User: The target is a bacterial antibiotic biosynthesis monooxygenase: MAGKVYVLASFKPADGKKDEVEAVLRGMCAPTRNEPGNEIYDLHAKTAGSDDGDSFHLFERYVDAAALDAHRETDHYKNYRATIMDLLAEPIHVVVMEGVDVAG

The starting nanobody is: ELQLVESGGGLVQAGGSLTVSCAASGRTSSIIAMGWSRQAPGKERELVAGISNDGGIYYADTVKGRFTISRDNAKNTLYLQMNSLKPEDTAMYYCAARTDPYPTGGFDYWGQGTQVTVSG

Predicted starting complex, target first:
Amino acid sequence: MAGKVYVLASFKPADGKKDEVEAVLRGMCAPTRNEPGNEIYDLHAKTAGSDDGDSFHLFERYVDAAALDAHRETDHYKNYRATIMDLLAEPIHVVVMEGVDVAG
Amino acid sequence: ELQLVESGGGLVQAGGSLTVSCAASGRTSSIIAMGWSRQAPGKERELVAGISNDGGIYYADTVKGRFTISRDNAKNTLYLQMNSLKPEDTAMYYCAARTDPYPTGGFDYWGQGTQVTVSG
Repeated sequence: MAGKVYVLASFKPADGKKDEVEAVLRGMCAPTRNEPGNEIYDLHAKTAGSDDGDSFHLFERYVDAAALDAHRETDHYKNYRATIMDLLAEPIHVVVMEGVDVAG
Repeated sequence: ELQLVESGGGLVQAGGSLTVSCAASGRTSSIIAMGWSRQAPGKERELVAGISNDGGIYYADTVKGRFTISRDNAKNTLYLQMNSLKPEDTAMYYCAARTDPYPTGGFDYWGQGTQVTVSG
């Protein structure tokens, strides 16, 4: 039986692009949370304590792999990917994960 | 209070078709997404199809190509057309709705279910 799928995605804004990256990522939150297969879509910003500059991080959960595939087929996903790539210092770092010991 | 009432379940031969319906009443304007989950005896509940108010659609791999979800917003009714039914599709089918986009995820309103039994 396929289990829940988790995603960590990390974004490093190019110099001077922090606010634009945040705006694009904020715009993804409501449409993604409306997807019937999405369970979590939480946007985080790195706090102080690192010398590697600003970054944003999404923690995501989907009911299964088909739900993540459906997420990637949405218009809001395609628009965000088309927009955000020019705003980043490096490619989006994506880790797709399964649960090992998850409390909820 | 939002209420969901399923209908249309029954007994059908393998290879046959059946449509289940879900009538929503009450606070229907608060609905963000709806879906169909199923549960067979001894198994966990499985989301099989979903539709958002934006028209986004989800199908589980186990039903893709055989099941079609649709929604009639004028009647506040959700449908699941089930074709090429298999004995493995035998389950209680629950209508579900999401009204809260934060932070819990999932569906927060559920119907009482309609039984679909596929024989042969």

Advisor: All structures and binding effects here are computed, and would take experiments to confirm.

User: Numbering sequentially along each chain, what does Arg98Lys do in the binder's CDR3?

Advisor: Arg98 hydrogen-bonds to the backbone of target Arg33, Glu35 and Asn38. The variant outperforms the start in silico and becomes the baseline. Lysine keeps those bonds, so the contacts don't explain the gain, though its compact charged tip may fit better among the carbonyls.

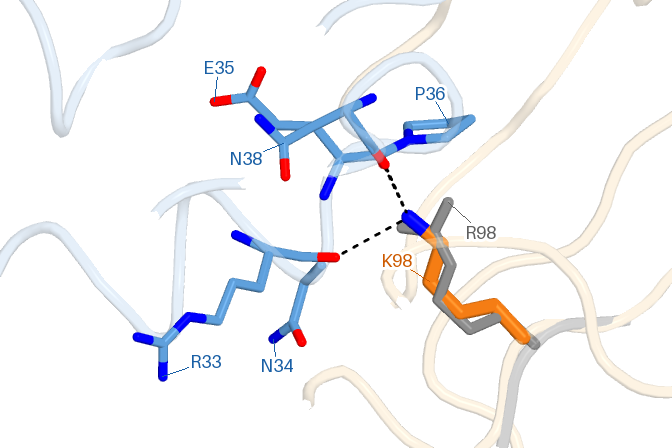
Arg98Lys, with the old side chain gray, the new one orange, and target Arg33, Asn34, Glu35, Pro36 and Asn38 blue. Here and below, any dashes link polar atoms that lie close in one sampled model; the text follows the consensus of the predictions, so the two can differ.

User: What about Gly105Glu in the same loop?

Advisor: Gly105 grazes target Asn38 and Glu39. The prediction is about level, so the baseline stays. Glu105 makes a backbone hydrogen bond with target Glu39 and a salt bridge with target Arg61, without evident benefit.

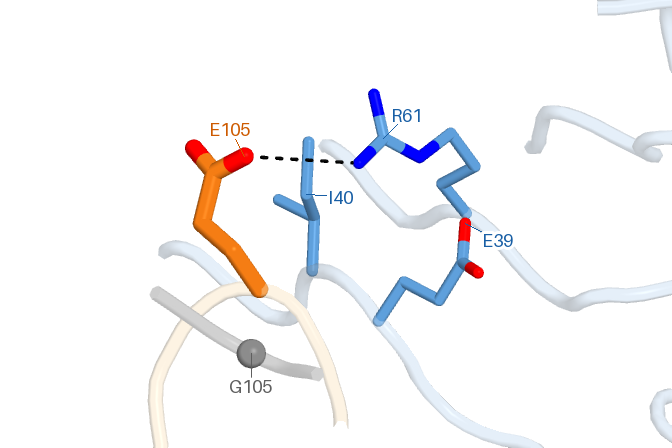
Gly105Glu beside target Glu39, Ile40 and Arg61.

User: And Pro103Asn?

Advisor: This CDR3 proline has no lasting contact with the target. The mutation is computed to be favorable and joins the baseline. Asn103 has no stable partner either, but binder Thr104 now rests against target Ile40. Removing the rigid proline may let the loop settle differently.

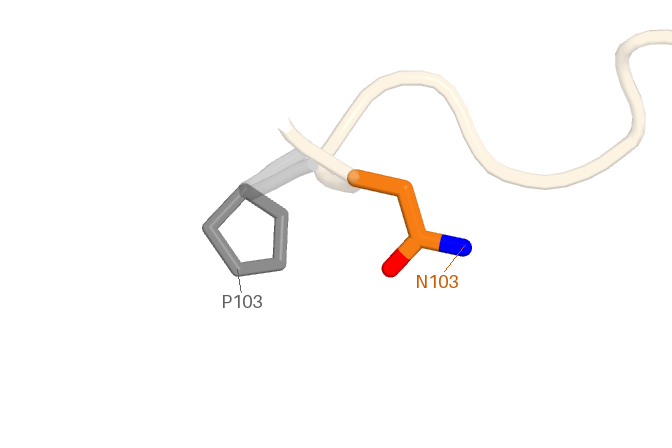
Pro103Asn, with no target residue near enough to draw.

User: How does Ile51Leu fare in CDR2?

Advisor: Ile51 only brushes target Pro36. The swap is predicted to be harmless but is not kept. Leucine, similarly sized and hydrophobic, makes the same marginal contact.

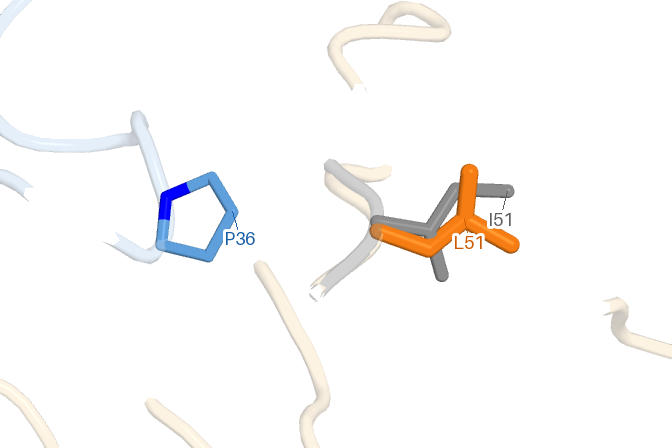
Ile51Leu near target Pro36.

User: What happens with Ser52Lys+Gly56Ser?

Advisor: Both CDR2 residues lightly touch target Pro36, and Ser52 also reaches target Asn34. The pair comes out far behind in the prediction, with no reliable binding pose. A long lysine might crowd the site, or the turn might need glycine's flexibility; the effects cannot be separated.

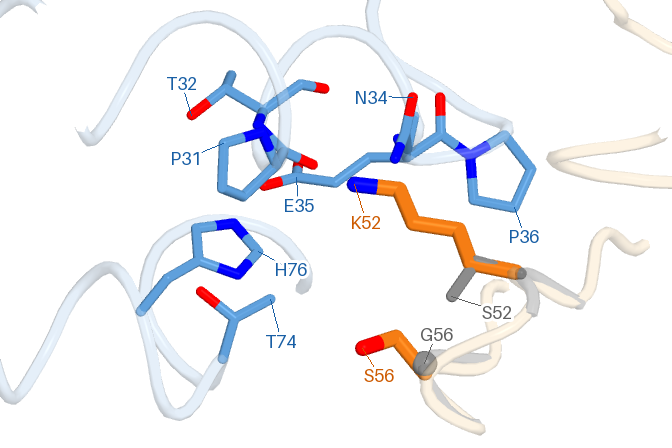
Ser52Lys+Gly56Ser laid onto the baseline pose, near target Asn34, Pro36 and His76.

User: Back in CDR3, what about Gly105His?

Advisor: Gly105 now skims target Glu39 and Arg61. The computed result is essentially unchanged, and glycine stays. Histidine finds no consistent partner, suggesting room here but little for its ring to grip.

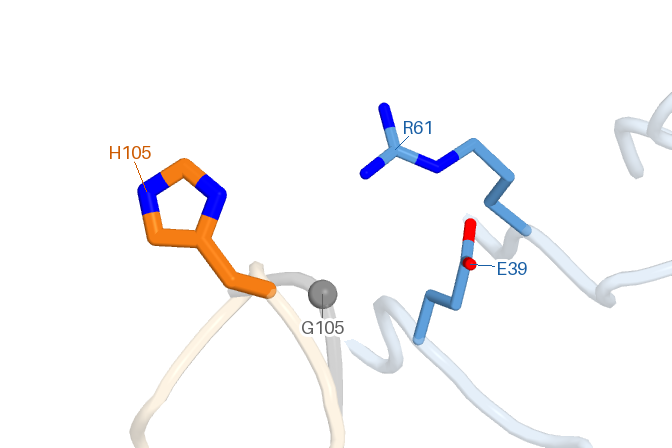
Gly105His with target Glu39 and Arg61.

User: What does Ala33Tyr do in CDR1?

Advisor: Binder Ala33 makes slight contact with target Asn34 and Pro36. The variant underperforms badly in silico and is dropped. Its placement becomes uncertain, plausibly because an aromatic ring cannot fit where a methyl group sits.

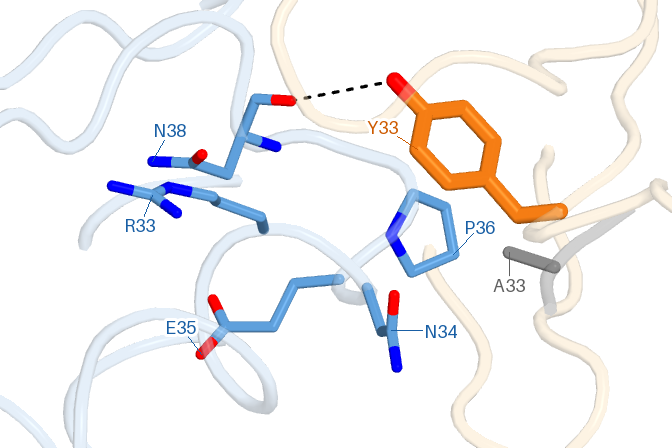
Ala33Tyr facing target Arg33, Asn34, Glu35, Pro36 and Asn38.

User: And Ser52Thr in CDR2?

Advisor: Ser52 lies at the edge of target Asn34 and Pro36. The mutation is predicted to be harmful, so serine remains. Thr52 and binder framework Leu47 now press on target Pro36, while binder Thr104 loses target Ile40. The extra methyl may shift the binder at CDR3's expense.

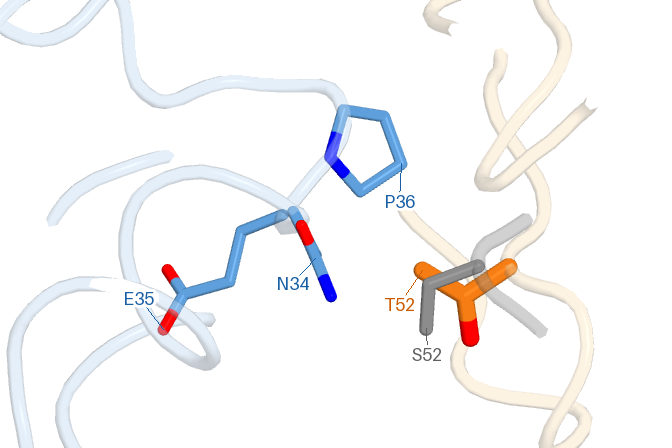
Ser52Thr beside target Asn34, Glu35 and Pro36.

User: How about Lys98Tyr?

Advisor: In CDR3, Lys98 bonds to the backbone of target Arg33, Glu35 and Asn38. Tyrosine is computed to be strongly unfavorable and is not adopted. No dependable pose emerges, probably because a bulky, neutral phenol cannot replace a cation that engages several carbonyls at once.

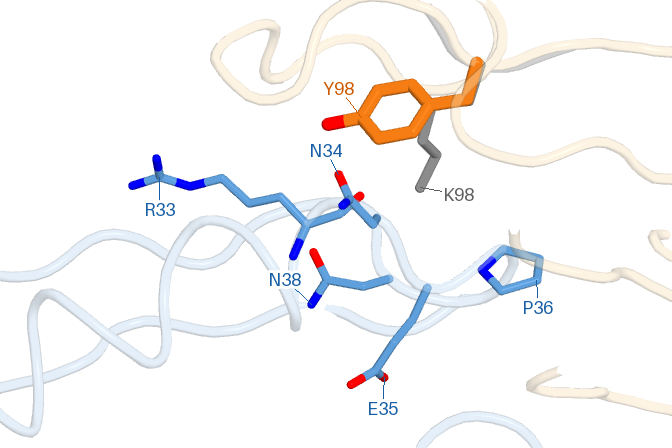
Lys98Tyr laid onto the baseline pose, among target Arg33, Glu35 and Asn38.

User: What comes of Asp54His+Phe107Ile?

Advisor: Asp54 in CDR2 grazes target His76, and Phe107 in CDR3 lies against target Pro36. The modelled variant scores far below the baseline and is set aside. Neither new residue holds a contact. Losing aromatic packing on proline is a plausible cause, but neither mutation is seen alone.

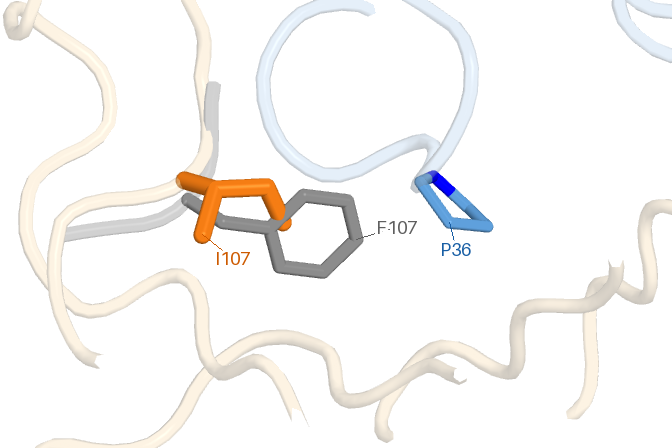
Phe107Ile next to target Pro36.

User: And Asn103Ser+Gly105Asp in CDR3?

Advisor: Asn103 has no regular partner, while Gly105 brushes target Glu39 and Arg61. The pair roughly ties in the prediction and is not retained. Ser103 just reaches target Glu39, Asp105 holds nothing steadily, and binder Thr104 gains a backbone hydrogen bond to target Arg61. This stretch seems tolerant of small polar residues.

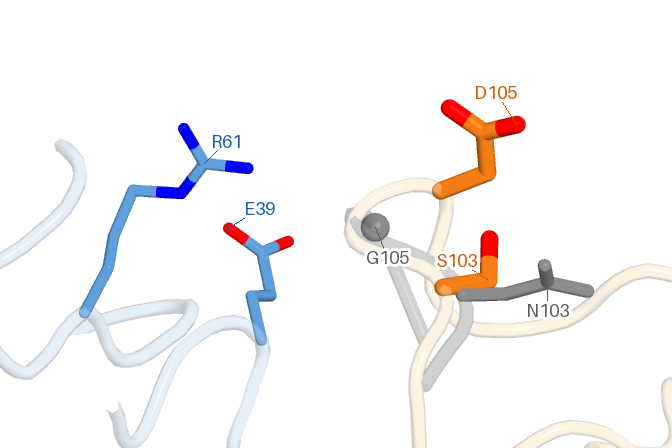
Asn103Ser+Gly105Asp with target Glu39 and Arg61.

User: What about Gly50Phe+Lys98Tyr?

Advisor: Gly50 in CDR2 skirts target Pro36, and Lys98 holds the target backbone at Arg33, Glu35 and Asn38. The combination is predicted to be very harmful and is discarded, yielding no trustworthy pose. Lys98Tyr does that alone, so the phenylalanine's own effect is unknown beyond offering no rescue.

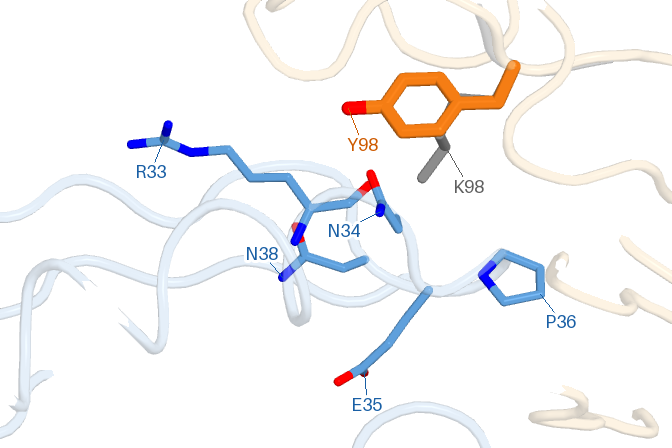
Lys98Tyr from the paired variant, laid onto the baseline pose by target Arg33, Glu35 and Asn38.

User: What does Tyr58Asn do?

Advisor: This CDR2 tyrosine spreads across target Val63, Asp64, Ala66 and Ala67 and hydrogen-bonds to that aspartate. The variant underperforms by a wide margin in silico, so tyrosine stays. The complex is no longer modelled reliably. Asparagine is probably too short and polar to cover this largely nonpolar patch.

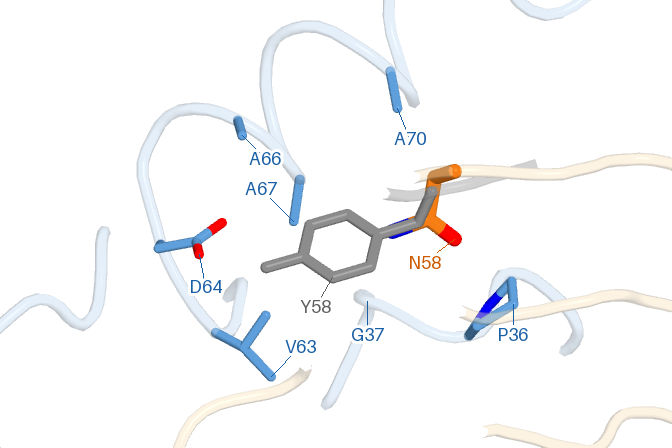
Tyr58Asn facing target Val63, Asp64, Ala66 and Ala67.

User: And Tyr102Asp?

Advisor: Tyr102 in CDR3 leans on target Arg33. The change is computed to be about neutral and is not carried forward. Asp102 has no persistent contact, and binder Thr104 leaves target Ile40. Both packing contacts appear dispensable here, which also cautions against blaming the Ser52Thr result on the lost Ile40 contact alone.

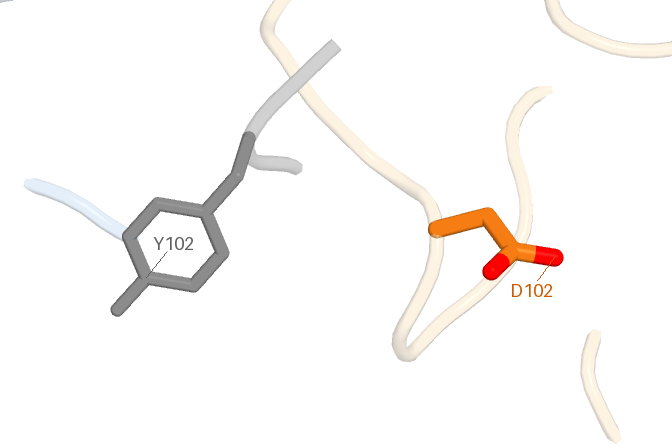
Tyr102Asp with the old binder laid onto the new pose and no target residue close enough to show.

User: How does Asn53Asp+Gly105Arg fare?

Advisor: Asn53 in CDR2 has no firm contact, and Gly105 lightly meets target Glu39 and Arg61. The variant scores about even in silico, leaving the baseline intact. Asp53 stays unengaged, Arg105 grazes target Arg61, and binder Thr104 gains a backbone hydrogen bond to that target residue. Neither new charge appears to find a real partner.

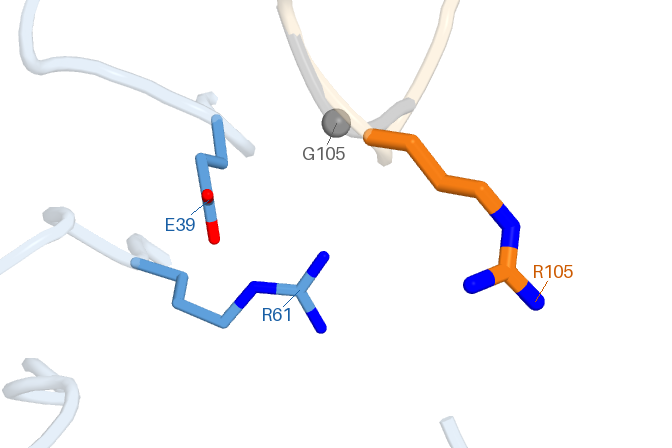
Gly105Arg near target Glu39 and Arg61.

User: What about Met34Val in CDR1?

Advisor: Binder Met34 hardly reaches target Pro36. Valine is predicted to be harmless, though it is not kept. The faint contact disappears, suggesting it contributes little.

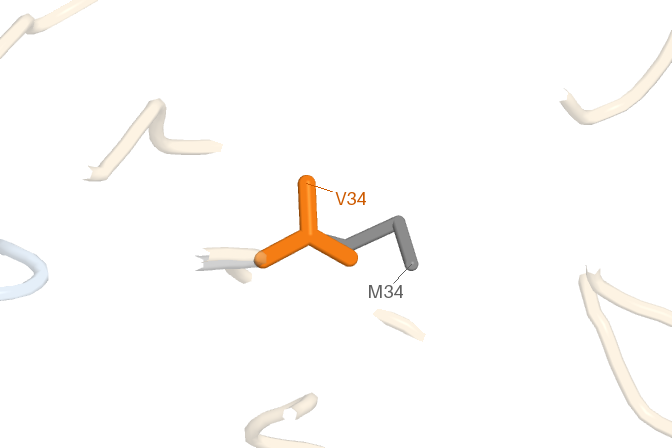
Met34Val, with no target residue within drawing range.

User: What does Gly105Glu do on the present baseline?

Advisor: Gly105 still skims target Glu39 and Arg61. This time the mutation comes out ahead in the prediction and enters the baseline. Glu105 itself has no stable contact, but binder Tyr102 hydrogen-bonds to target Arg33, and binder Thr104 makes a backbone hydrogen bond to target Arg61. Only Pro103Asn distinguishes this from the earlier Gly105Glu variant, so the benefit may depend on loop shape. The Thr104 bond alone cannot explain it, since neutral variants have it too.

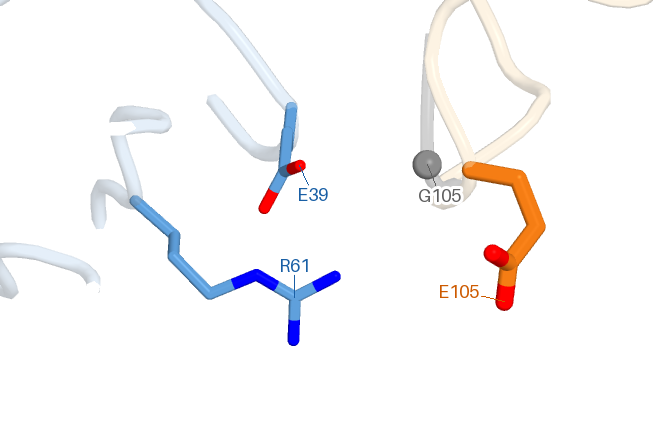
Gly105Glu with target Glu39 and Arg61.

User: And Tyr58Phe in CDR2?

Advisor: Tyr58 covers target Val63, Asp64, Ala66 and Ala67, with a hydrogen bond to Asp64. The modelled variant scores below the baseline, which keeps tyrosine. Phe58 sits on target Ala66, Ala67 and Ala70, losing Val63 and Asp64. The hydroxyl likely anchors the ring in place.

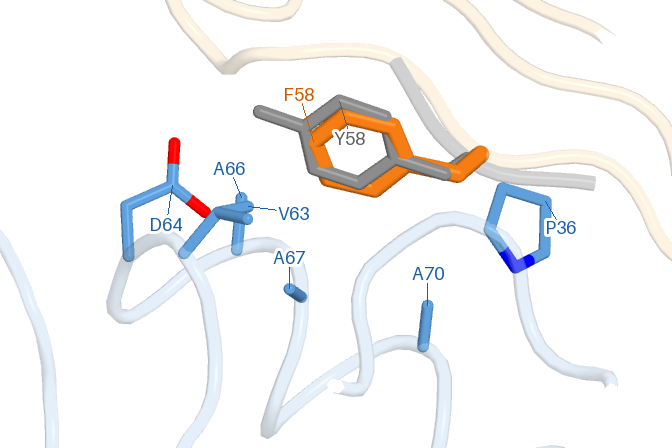
Tyr58Phe beside target Val63, Asp64, Ala66, Ala67 and Ala70.

User: What happens with Ile32Thr+Thr104Arg?

Advisor: Ile32 in CDR1 rests on target Asn34. Thr104 in CDR3 contacts target Ile40 and has a backbone hydrogen bond to target Arg61. The pair is predicted to be helpful and becomes the baseline. Thr32 keeps the packing and adds a hydrogen bond to target Asn34, while Arg104 trades the old contacts for a salt bridge with target Asp42. Binder Lys98 gains packing against target Asn34 and Pro36, as does binder Pro101 against target Ala30. Binder Ala33 loses its packing with target Pro36, and binder Tyr102 its hydrogen bond to target Arg33. Better polar pairing may explain the gain, but neither mutation can take sole credit.

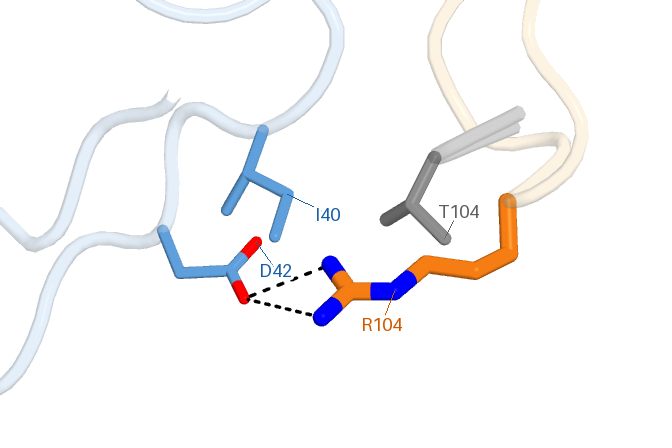
Thr104Arg near target Ile40 and Asp42, with the old binder laid onto the new pose.

User: Which design is best overall?

Advisor: Arg98Lys+Pro103Asn+Gly105Glu+Ile32Thr+Thr104Arg far outperforms the start in silico, with a confidently modelled interface. Its sequence is: ELQLVESGGGLVQAGGSLTVSCAASGRTSSITAMGWSRQAPGKERELVAGISNDGGIYYADTVKGRFTISRDNAKNTLYLQMNSLKPEDTAMYYCAAKTDPYNREGFDYWGQGTQVTVSG

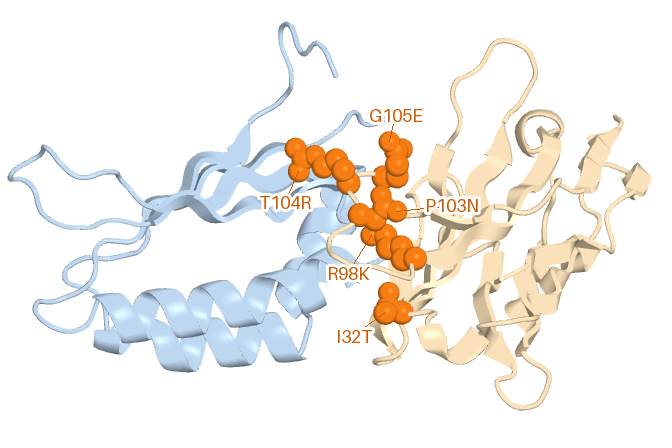
The final complex, with the target pale blue, the binder pale orange and side chains differing from the start as orange spheres.

User: What does this target want from a binder?

Advisor: The predictions favor two anchors. One is a cation at binder position 98, preferably lysine, bonding to the target backbone at Arg33, Glu35 and Asn38. The other is tyrosine at 58, with its ring on the target patch from Val63 to Ala67 and a hydrogen bond to Asp64.

Around them, they favor keeping Phe107 against target Pro36 and, as a pair, Thr32 and Arg104 facing target Asn34 and Asp42. Asn103 helps, apparently through loop shape, and Glu105 helps alongside it, although position 105 tolerates varied side chains.

They disfavor tyrosine at 98, losing the hydroxyl or ring at 58, and added bulk at binder positions 33 and 52, where alanine and serine seem to leave room for target Asn34 and Pro36.